Scientist: The target is a LytR/AlgR family response regulator transcription factor from an unclassified Algoriphagus, possibly just one domain of it.

Its sequence is: MDNKKANTSAIHNNLFIRENGCLIKIKIDEIEFINTEDVNLKIYLKSKQYTLRNPVKDLMRKLPENQFKKVHKFYIVNLKNIETIKRTEIKINRVIIPLSRHYYNEISTSIKKQTISRNQIQ

The starting binder is a nanobody: QVQLVESGGGSVQAGGSLRLSCAASGKTLSIQAYGWFRQAPGKEREGVAALLVESGKTYYADSVKGRFTVSLDNAKNTVYLQMNSLKPEDTALYYCAAAKLAYEDFLLPENYDYWGQGTQVTVSA

This is the structural model for those sequences.
Amino acid sequence: MDNKKANTSAIHNNLFIRENGCLIKIKIDEIEFINTEDVNLKIYLKSKQYTLRNPVKDLMRKLPENQFKKVHKFYIVNLKNIETIKRTEIKINRVIIPLSRHYYNEISTSIKKQTISRNQIQ
Amino acid sequence: QVQLVESGGGSVQAGGSLRLSCAASGKTLSIQAYGWFRQAPGKEREGVAALLVESGKTYYADSVKGRFTVSLDNAKNTVYLQMNSLKPEDTALYYCAAAKLAYEDFLLPENYDYWGQGTQVTVSA
């Protein structure tokens, strides 16, 4: 049997959540950020948001560990969707997300190999 | 879950000054932006000034730039609007607003979740 090779990224790129008796598919790469302040997690996409009643640990187990980073006591961001990073803030889809100093150091390290240095020799 | 109460409004002659206060209570740690808005009779509510809580960055409408200053006292959870060189055109009901997400265009009322009841500012010629 010819296994139709599903792209491994496509298989791992899906999250299913239950809302109103239905399973709803969310493309993981389309998640922009997650707000964890309320007992219910808020998952933000470009034009939609979803509410998840599970603990944040349950959600994080389903997400690629190298793609989502905590940046503030109430915010987790998708590194793929960051537009700008400043010392105190991250911009995603016109939203300014606060960035704690502790997490700034961690995220800077996570993206170091993709950062063009001032001292780059021509 | 955030309540906002404005105070400090009143009547003043043109050229005078007023300081508005907005006391925030409830889940204020979730607030990322504060804004001041105003509405004159027969006009749409318009943004006056805004402040991002974590960075302290401020934004002003062109009509008030250089005359008004927004500030935040985190210890008191109180937002201020210092209004100097007041003009009759500044006459309006002034509202404090707060947002859980800091959406860019910080002077758009649609980007704010919580609102006070307003305080009247009247500037006579």
């Amino acid at each position: 049997m010819d296994n139709k090779k599903a792209n491994t990224s496509a298989i791992h790129n899906n999250l299913f959540i239950r809302e109103n008796g239905c399973l709803i598919k969310i493309k993981i790469d389309e998640i922009e950020f997650i707000n964890t302040e309320d007992v219910n997690l808020k998952i933000y996409l470009k034009s939609k948001q979803y509410t998840l009643r599970n603990p944040v640990k349950d959600l994080m187990r389903k997400l690629p560990e190298n793609q989502f980073k905590k940046v503030h006591k109430f915010y987790i961001v998708n590194l793929k969707n960051i537009e700008t990073i400043k010392r105190t803030e991250i911009k995603i889809n016109r939203v300014i997300i606060p960035l704690s100093r502790h997490y700034y150091n961690e995220i800077s390290t996570s993206i170091k190999k993709q950062t063009i240095s001032r001292n780059q020799i021509q | 879950q955030v309540q906002l109460v404005e105070s400090g409004g009143g009547s003043v002659q043109a050229g005078g000054s007023l300081r508005l206060s907005c006391a925030a209570s409830g889940k204020t740690l979730s607030i990322q932006a504060y804004g001041w808005f105003r509405q004159a009779p027969g006009k749409e509510r318009e943004g006056v000034a805004a402040l991002l809580v974590e960075s302290g960055k401020t934004y002003y409408a062109d009509s008030v730039k250089g005359r008004f200053t927004v500030s935040l006292d985190n210890a008191k959870n109180t937002v201020y609007l210092q209004m100097n060189s007041l003009k009759p055109e500044d006459t309006a009901l002034y509202y404090c607003a707060a947002a859980k997400l800091a959406y860019e265009d910080f002077l758009l009322p649609e980007n704010y979740d919580y609102w006070g009841q307003g305080t009247q500012v009247t500037v006579s010629a």

How does it sit?

Colleague: Everything here, from structures to changes in binding, is computed rather than measured. Numbering runs sequentially along each chain, without an antibody scheme.

The binder's CDR3 makes much of the contact. Its L101 rests against the target's F33, Y44, Y75 and V95, while A102 and E104 form backbone hydrogen bonds with the target's I96 and R94. Binder E104 also forms a salt bridge with target K91, and binder K27 and K100 pair with target D38. From CDR1 and CDR2, Q32 and E54 lie against the target's P98.

Scientist: What happens if the first step is Y103D in the binder's CDR3?

Colleague: It is predicted to weaken binding greatly. Tyrosine lies against the target's V95, whereas the aspartate variant has no reliable pose. A short, charged side chain is probably a poor partner for valine. The starting design remains the baseline, the best so far.

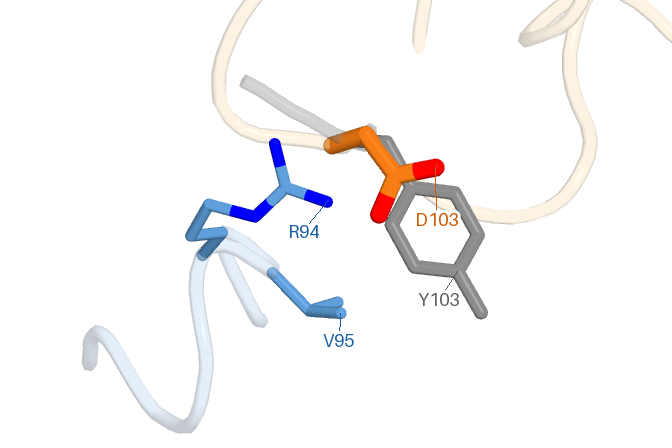
Y103D is laid onto the earlier design's pose near target R94 and V95, with the old side chain gray, the new one orange and target residues blue. Only one of the repeated predictions is pictured each time, with dashes for its possible hydrogen bonds; the description keeps to bonds found in a majority of the models.

Scientist: And Q32N in CDR1?

Colleague: That mutation is expected to enhance affinity, and it joins the baseline. Asparagine keeps glutamine's contact with the target's P98 and adds a hydrogen bond to target Y75. The shorter side chain seems to place its amide better. Elsewhere, binder E104 gains a backbone hydrogen bond to target R94, while binder E54 loses its bond to target H72.

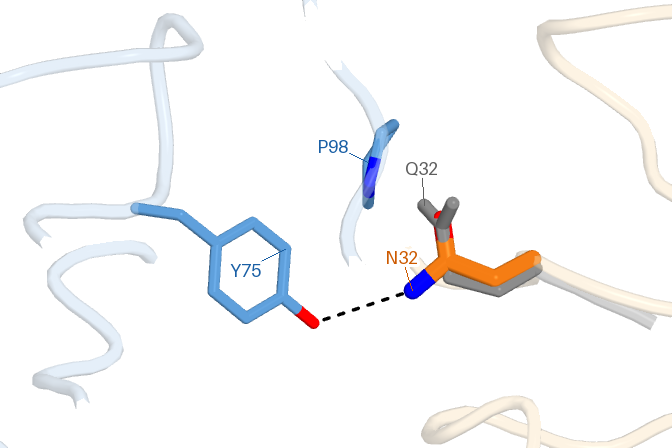
Q32N is shown with target Y75 and P98.

Scientist: What about S55R in CDR2?

Colleague: It underperforms in silico, so serine stays. Serine only grazes the target's T88 and E89. Arginine settles against T88, and binder E54 regains its bond to target H72. However, binder N32 comes away from target P98, and binder K57 loses a salt bridge that it makes with target E89 in the baseline. Fitting the larger residue may disturb its neighbours.

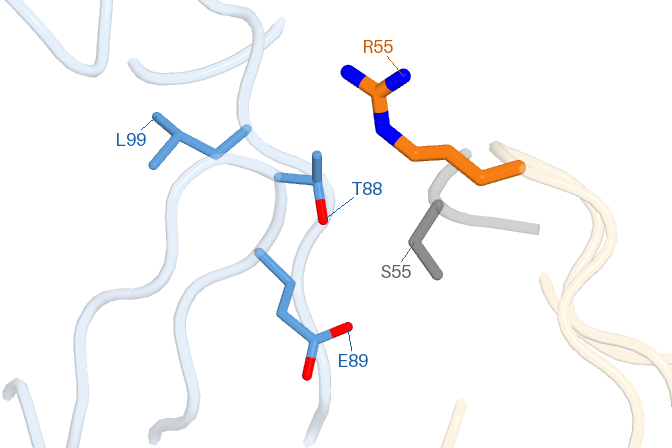
S55R is shown with target T88, E89 and L99.

Scientist: How does F106Y in CDR3 fare?

Colleague: It is expected to be a much weaker binder and is dropped. Either ring lies against the target's I96, but with tyrosine, binder E104 loses contact with I96 and a backbone hydrogen bond to target R94. The added hydroxyl may be hard to accommodate at this hydrophobic spot, shifting the loop.

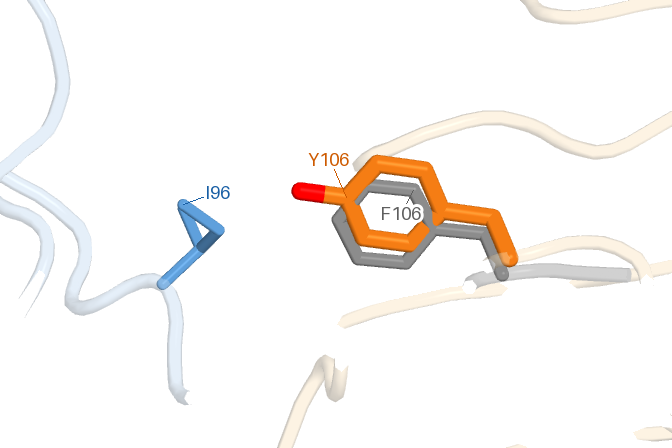
F106Y is shown with target I96.

Scientist: Back in CDR1, what does N32F do?

Colleague: It is expected to hurt badly, so N32 stays. Asparagine hydrogen-bonds to the target's Y75 and touches P98, while phenylalanine leaves the complex without a dependable pose. Its ring cannot make that hydrogen bond and may also be too bulky.

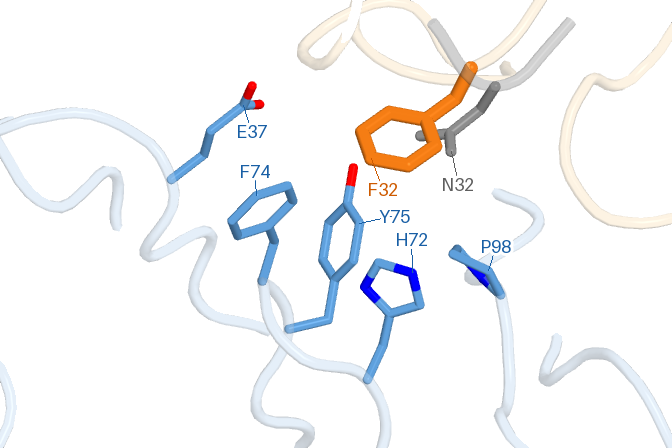
N32F is shown with target E37, H72, F74, Y75 and P98.

Scientist: Suppose the next step is E54L in CDR2.

Colleague: The prediction is weaker binding, and the baseline keeps glutamate. Leucine contacts the target's P98 just as glutamate does, but binder K57 loses its salt bridge with target E89. Extra hydrophobicity apparently adds little here, and glutamate may help position the loop.

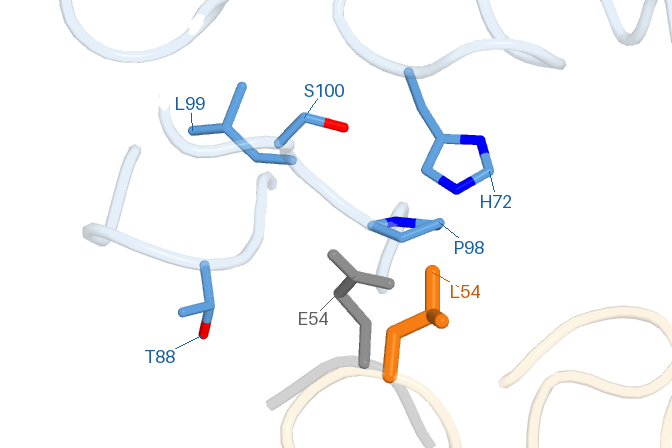
E54L is shown with target H72, T88, P98, L99 and S100.

Scientist: What comes of L101G in CDR3?

Colleague: Affinity is expected to fall sharply, so leucine remains. It nestles among the target's F33, Y44 and Y75, and with glycine no convincing pose emerges. Removing the side chain probably leaves that aromatic patch uncovered and makes the loop more flexible.

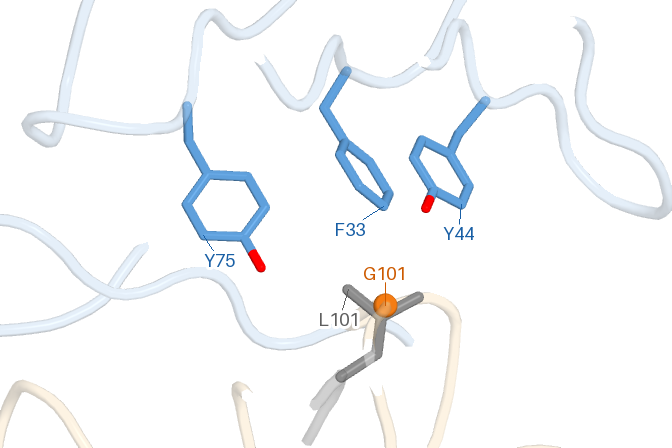
L101G is shown with target F33, Y44 and Y75.

Scientist: And L101V at the same position?

Colleague: Predicted binding is about unchanged. Valine keeps the target's F33 and Y44 and exchanges Y75 for V95, while binder L52 gains contact with target I96. Taken with the glycine result, this suggests the patch needs a hydrophobic side chain but allows some variation in size. With no clear gain, the baseline keeps leucine.

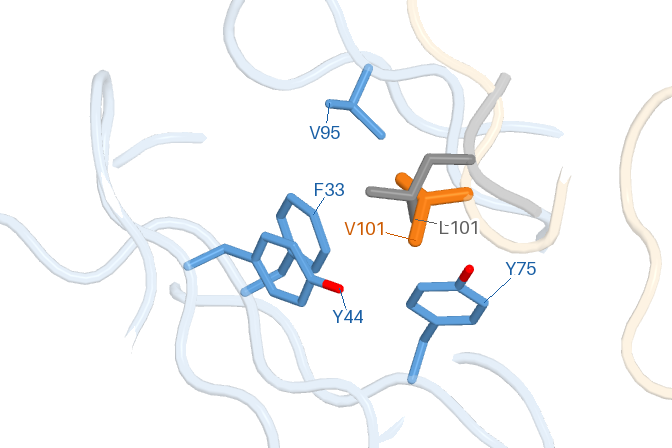
L101V is shown with target F33, Y44, Y75 and V95.

Scientist: Further along CDR3, what about N111R?

Colleague: That mutation is predicted to weaken binding and is set aside. Asparagine just brushes the target's R94, and arginine brings another positive charge close to it. Binder E104 gains packing against R94 but loses a backbone hydrogen bond to it. Charge repulsion could contribute.

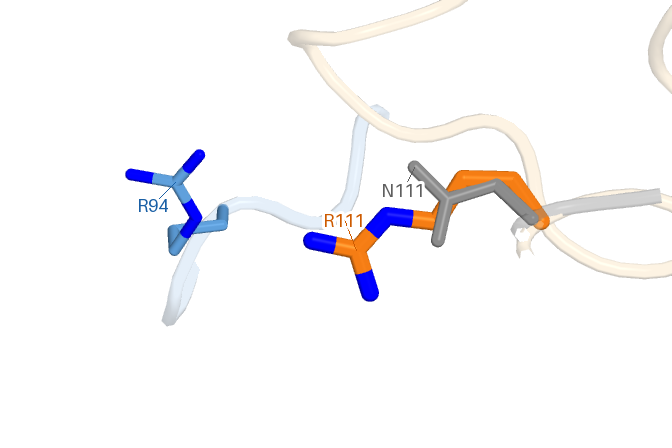
N111R is shown with target R94.

Scientist: What about the opposite charge, N111E?

Colleague: It also underperforms in silico, so asparagine stays. Glutamate turns the faint contact with the target's R94 into a salt bridge, which leaves the loss unexplained by contacts. Since both charges do worse, repulsion cannot be the whole story at this position. Perhaps asparagine suits the loop's own shape.

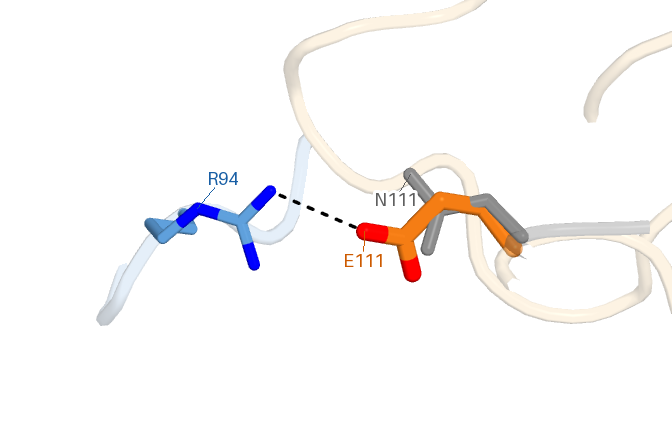
N111E is shown with target R94.

Scientist: How does D105Y in CDR3 turn out?

Colleague: It is expected to reduce affinity and is not kept. Aspartate sits at the fringe of the target's R94, while tyrosine finds no lasting contact with the target. The ring offers nothing new, and a loose attraction between opposite charges may be lost.

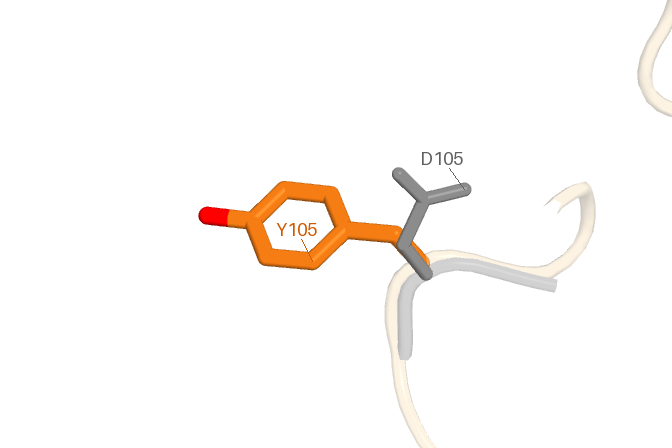
D105Y is shown with no target residue close enough to draw.

Scientist: Returning to CDR2, what does S55N do?

Colleague: A much weaker binder is expected, so serine stays again. Asparagine hydrogen-bonds to the target's T88 and E89, which serine hardly reaches, so the contacts do not account for the drop. Both arginine and asparagine add contact and do worse, suggesting that this position prefers a small residue.

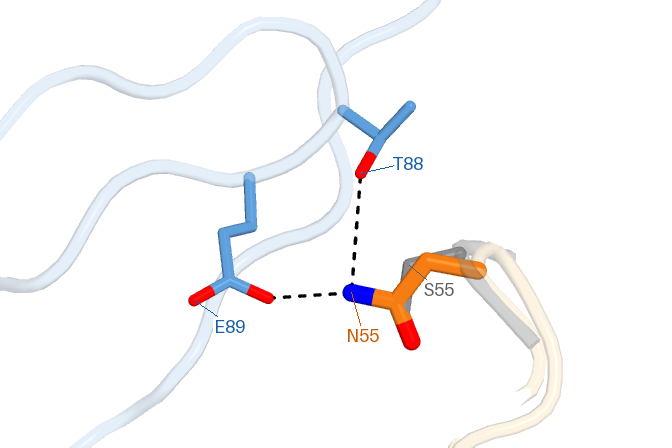
S55N is shown with target T88 and E89.

Scientist: And Y103R in CDR3?

Colleague: It outperforms the baseline in silico and is carried forward alongside Q32N. Arginine lies against the target's V95 as tyrosine does, while binder E104 shifts its packing from target I96 to R94. The source of the gain is not obvious. Arginine's long hydrocarbon stem may cover the valine in a way that short aspartate cannot, so an aromatic ring seems unnecessary.

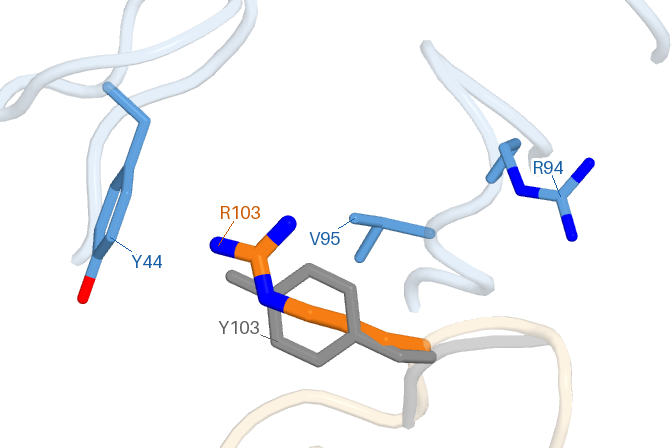
Y103R is shown with target Y44, R94 and V95.

Scientist: What does the step to L29A in CDR1 bring?

Colleague: Essentially no change in predicted affinity, so the baseline retains leucine. Both side chains only skim the target's K73 and F74, which suggests that this position contributes little to the interface.

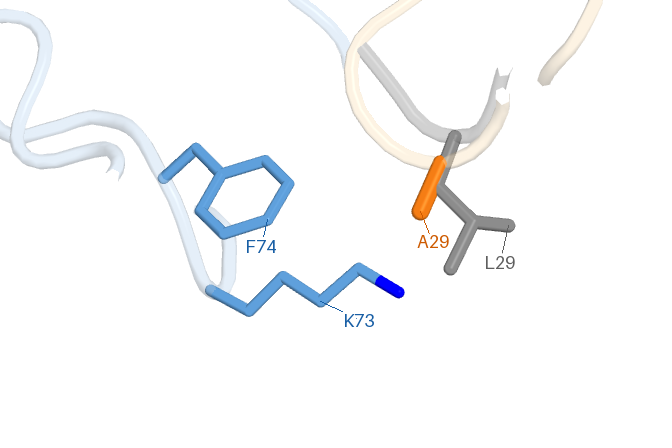
L29A is shown with target K73 and F74.

Scientist: And next door, S30Y?

Colleague: That mutation is predicted to strengthen binding, and it enters the baseline. Serine scarcely reaches the target's E37. Tyrosine lies against target E37, D38 and F74, and hydrogen-bonds to D38, including its backbone. Binder K100 also gains a salt bridge with target E37. A large ring with a polar tip seems well matched to a surface that is partly aromatic and partly acidic.

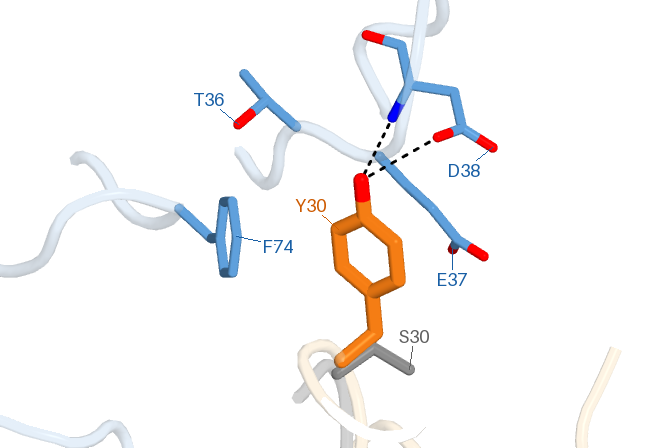
S30Y is shown with target T36, E37, D38 and F74.

Scientist: On that baseline, how does N32L fare?

Colleague: It underperforms by a wide margin in silico, and asparagine stays. Leucine touches the target's Y75 and P98 but cannot hydrogen-bond to Y75. Binder Y30 also loses its bond to the backbone of target D38, and binder L52 loses contact with target I96. Leucine is close to asparagine in size, so alongside the glutamine and phenylalanine results, this points to a need for a well-placed polar group.

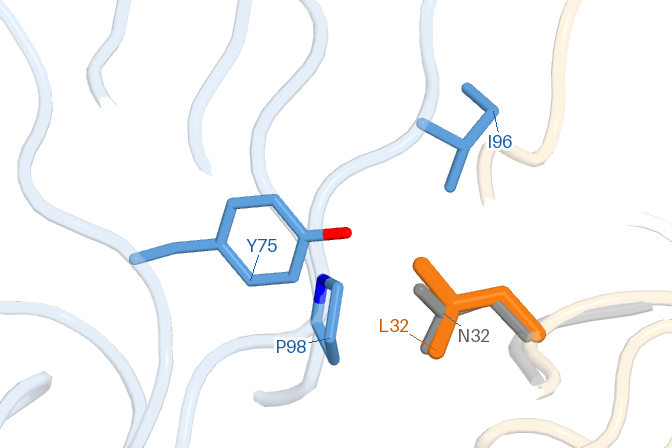
N32L is shown with target Y75, I96 and P98.

Scientist: What about D105E in CDR3?

Colleague: It performs about the same in silico, so aspartate remains. The longer glutamate converts a marginal contact with the target's R94 into a salt bridge, but binder E104 loses a backbone hydrogen bond to that same residue. The gain and loss may cancel.

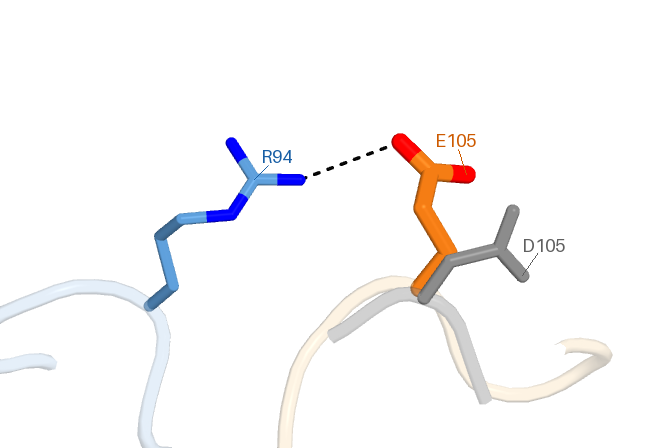
D105E is shown with target R94.

Scientist: Which design comes out best overall?

Colleague: The one carrying Q32N, Y103R and S30Y. It has a confidently modelled interface and is expected to be a much stronger binder than the starting design.

Its sequence is: QVQLVESGGGSVQAGGSLRLSCAASGKTLYINAYGWFRQAPGKEREGVAALLVESGKTYYADSVKGRFTVSLDNAKNTVYLQMNSLKPEDTALYYCAAAKLAREDFLLPENYDYWGQGTQVTVSA

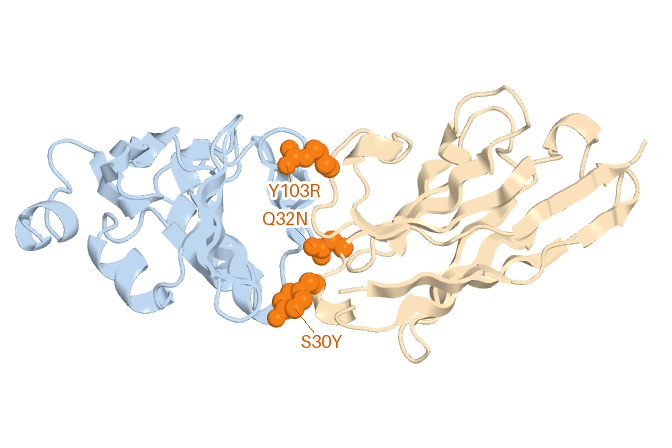
The whole final complex is shown with the target pale blue, the binder pale orange and the side chains that differ from the start as orange spheres.

Scientist: So what does this target want from a binder?

Colleague: The predictions favor a hydrophobic CDR3 core with precisely placed polar contacts around it. Binder position 101 needs a side chain such as leucine or valine against the target's F33 and Y44. Position 106 prefers phenylalanine against target I96, and position 103 suits a long residue, arginine best among those tried, against target V95. Between them, binder A102 and E104 pair with the target's backbone, and E104 makes a salt bridge with target K91.

In CDR1, the predictions favor tyrosine at 30, reaching the target's E37, D38 and F74, and asparagine at 32, hydrogen-bonding to target Y75. In CDR2, they favor keeping E54 and the small S55. Binder K27, K57 and K100 meet the target's acidic D38, E89 and E37 respectively, though no step tests those lysines.

The binder changes to avoid are glycine at 101, aspartate at 103, tyrosine at 105 or 106, hydrophobic residues at 32, leucine at 54, larger residues at 55 and either charge at 111. An extra contact at the rim is not enough by itself: new salt bridges to the target's R94 and new hydrogen bonds to its T88 and E89 bring no predicted gain.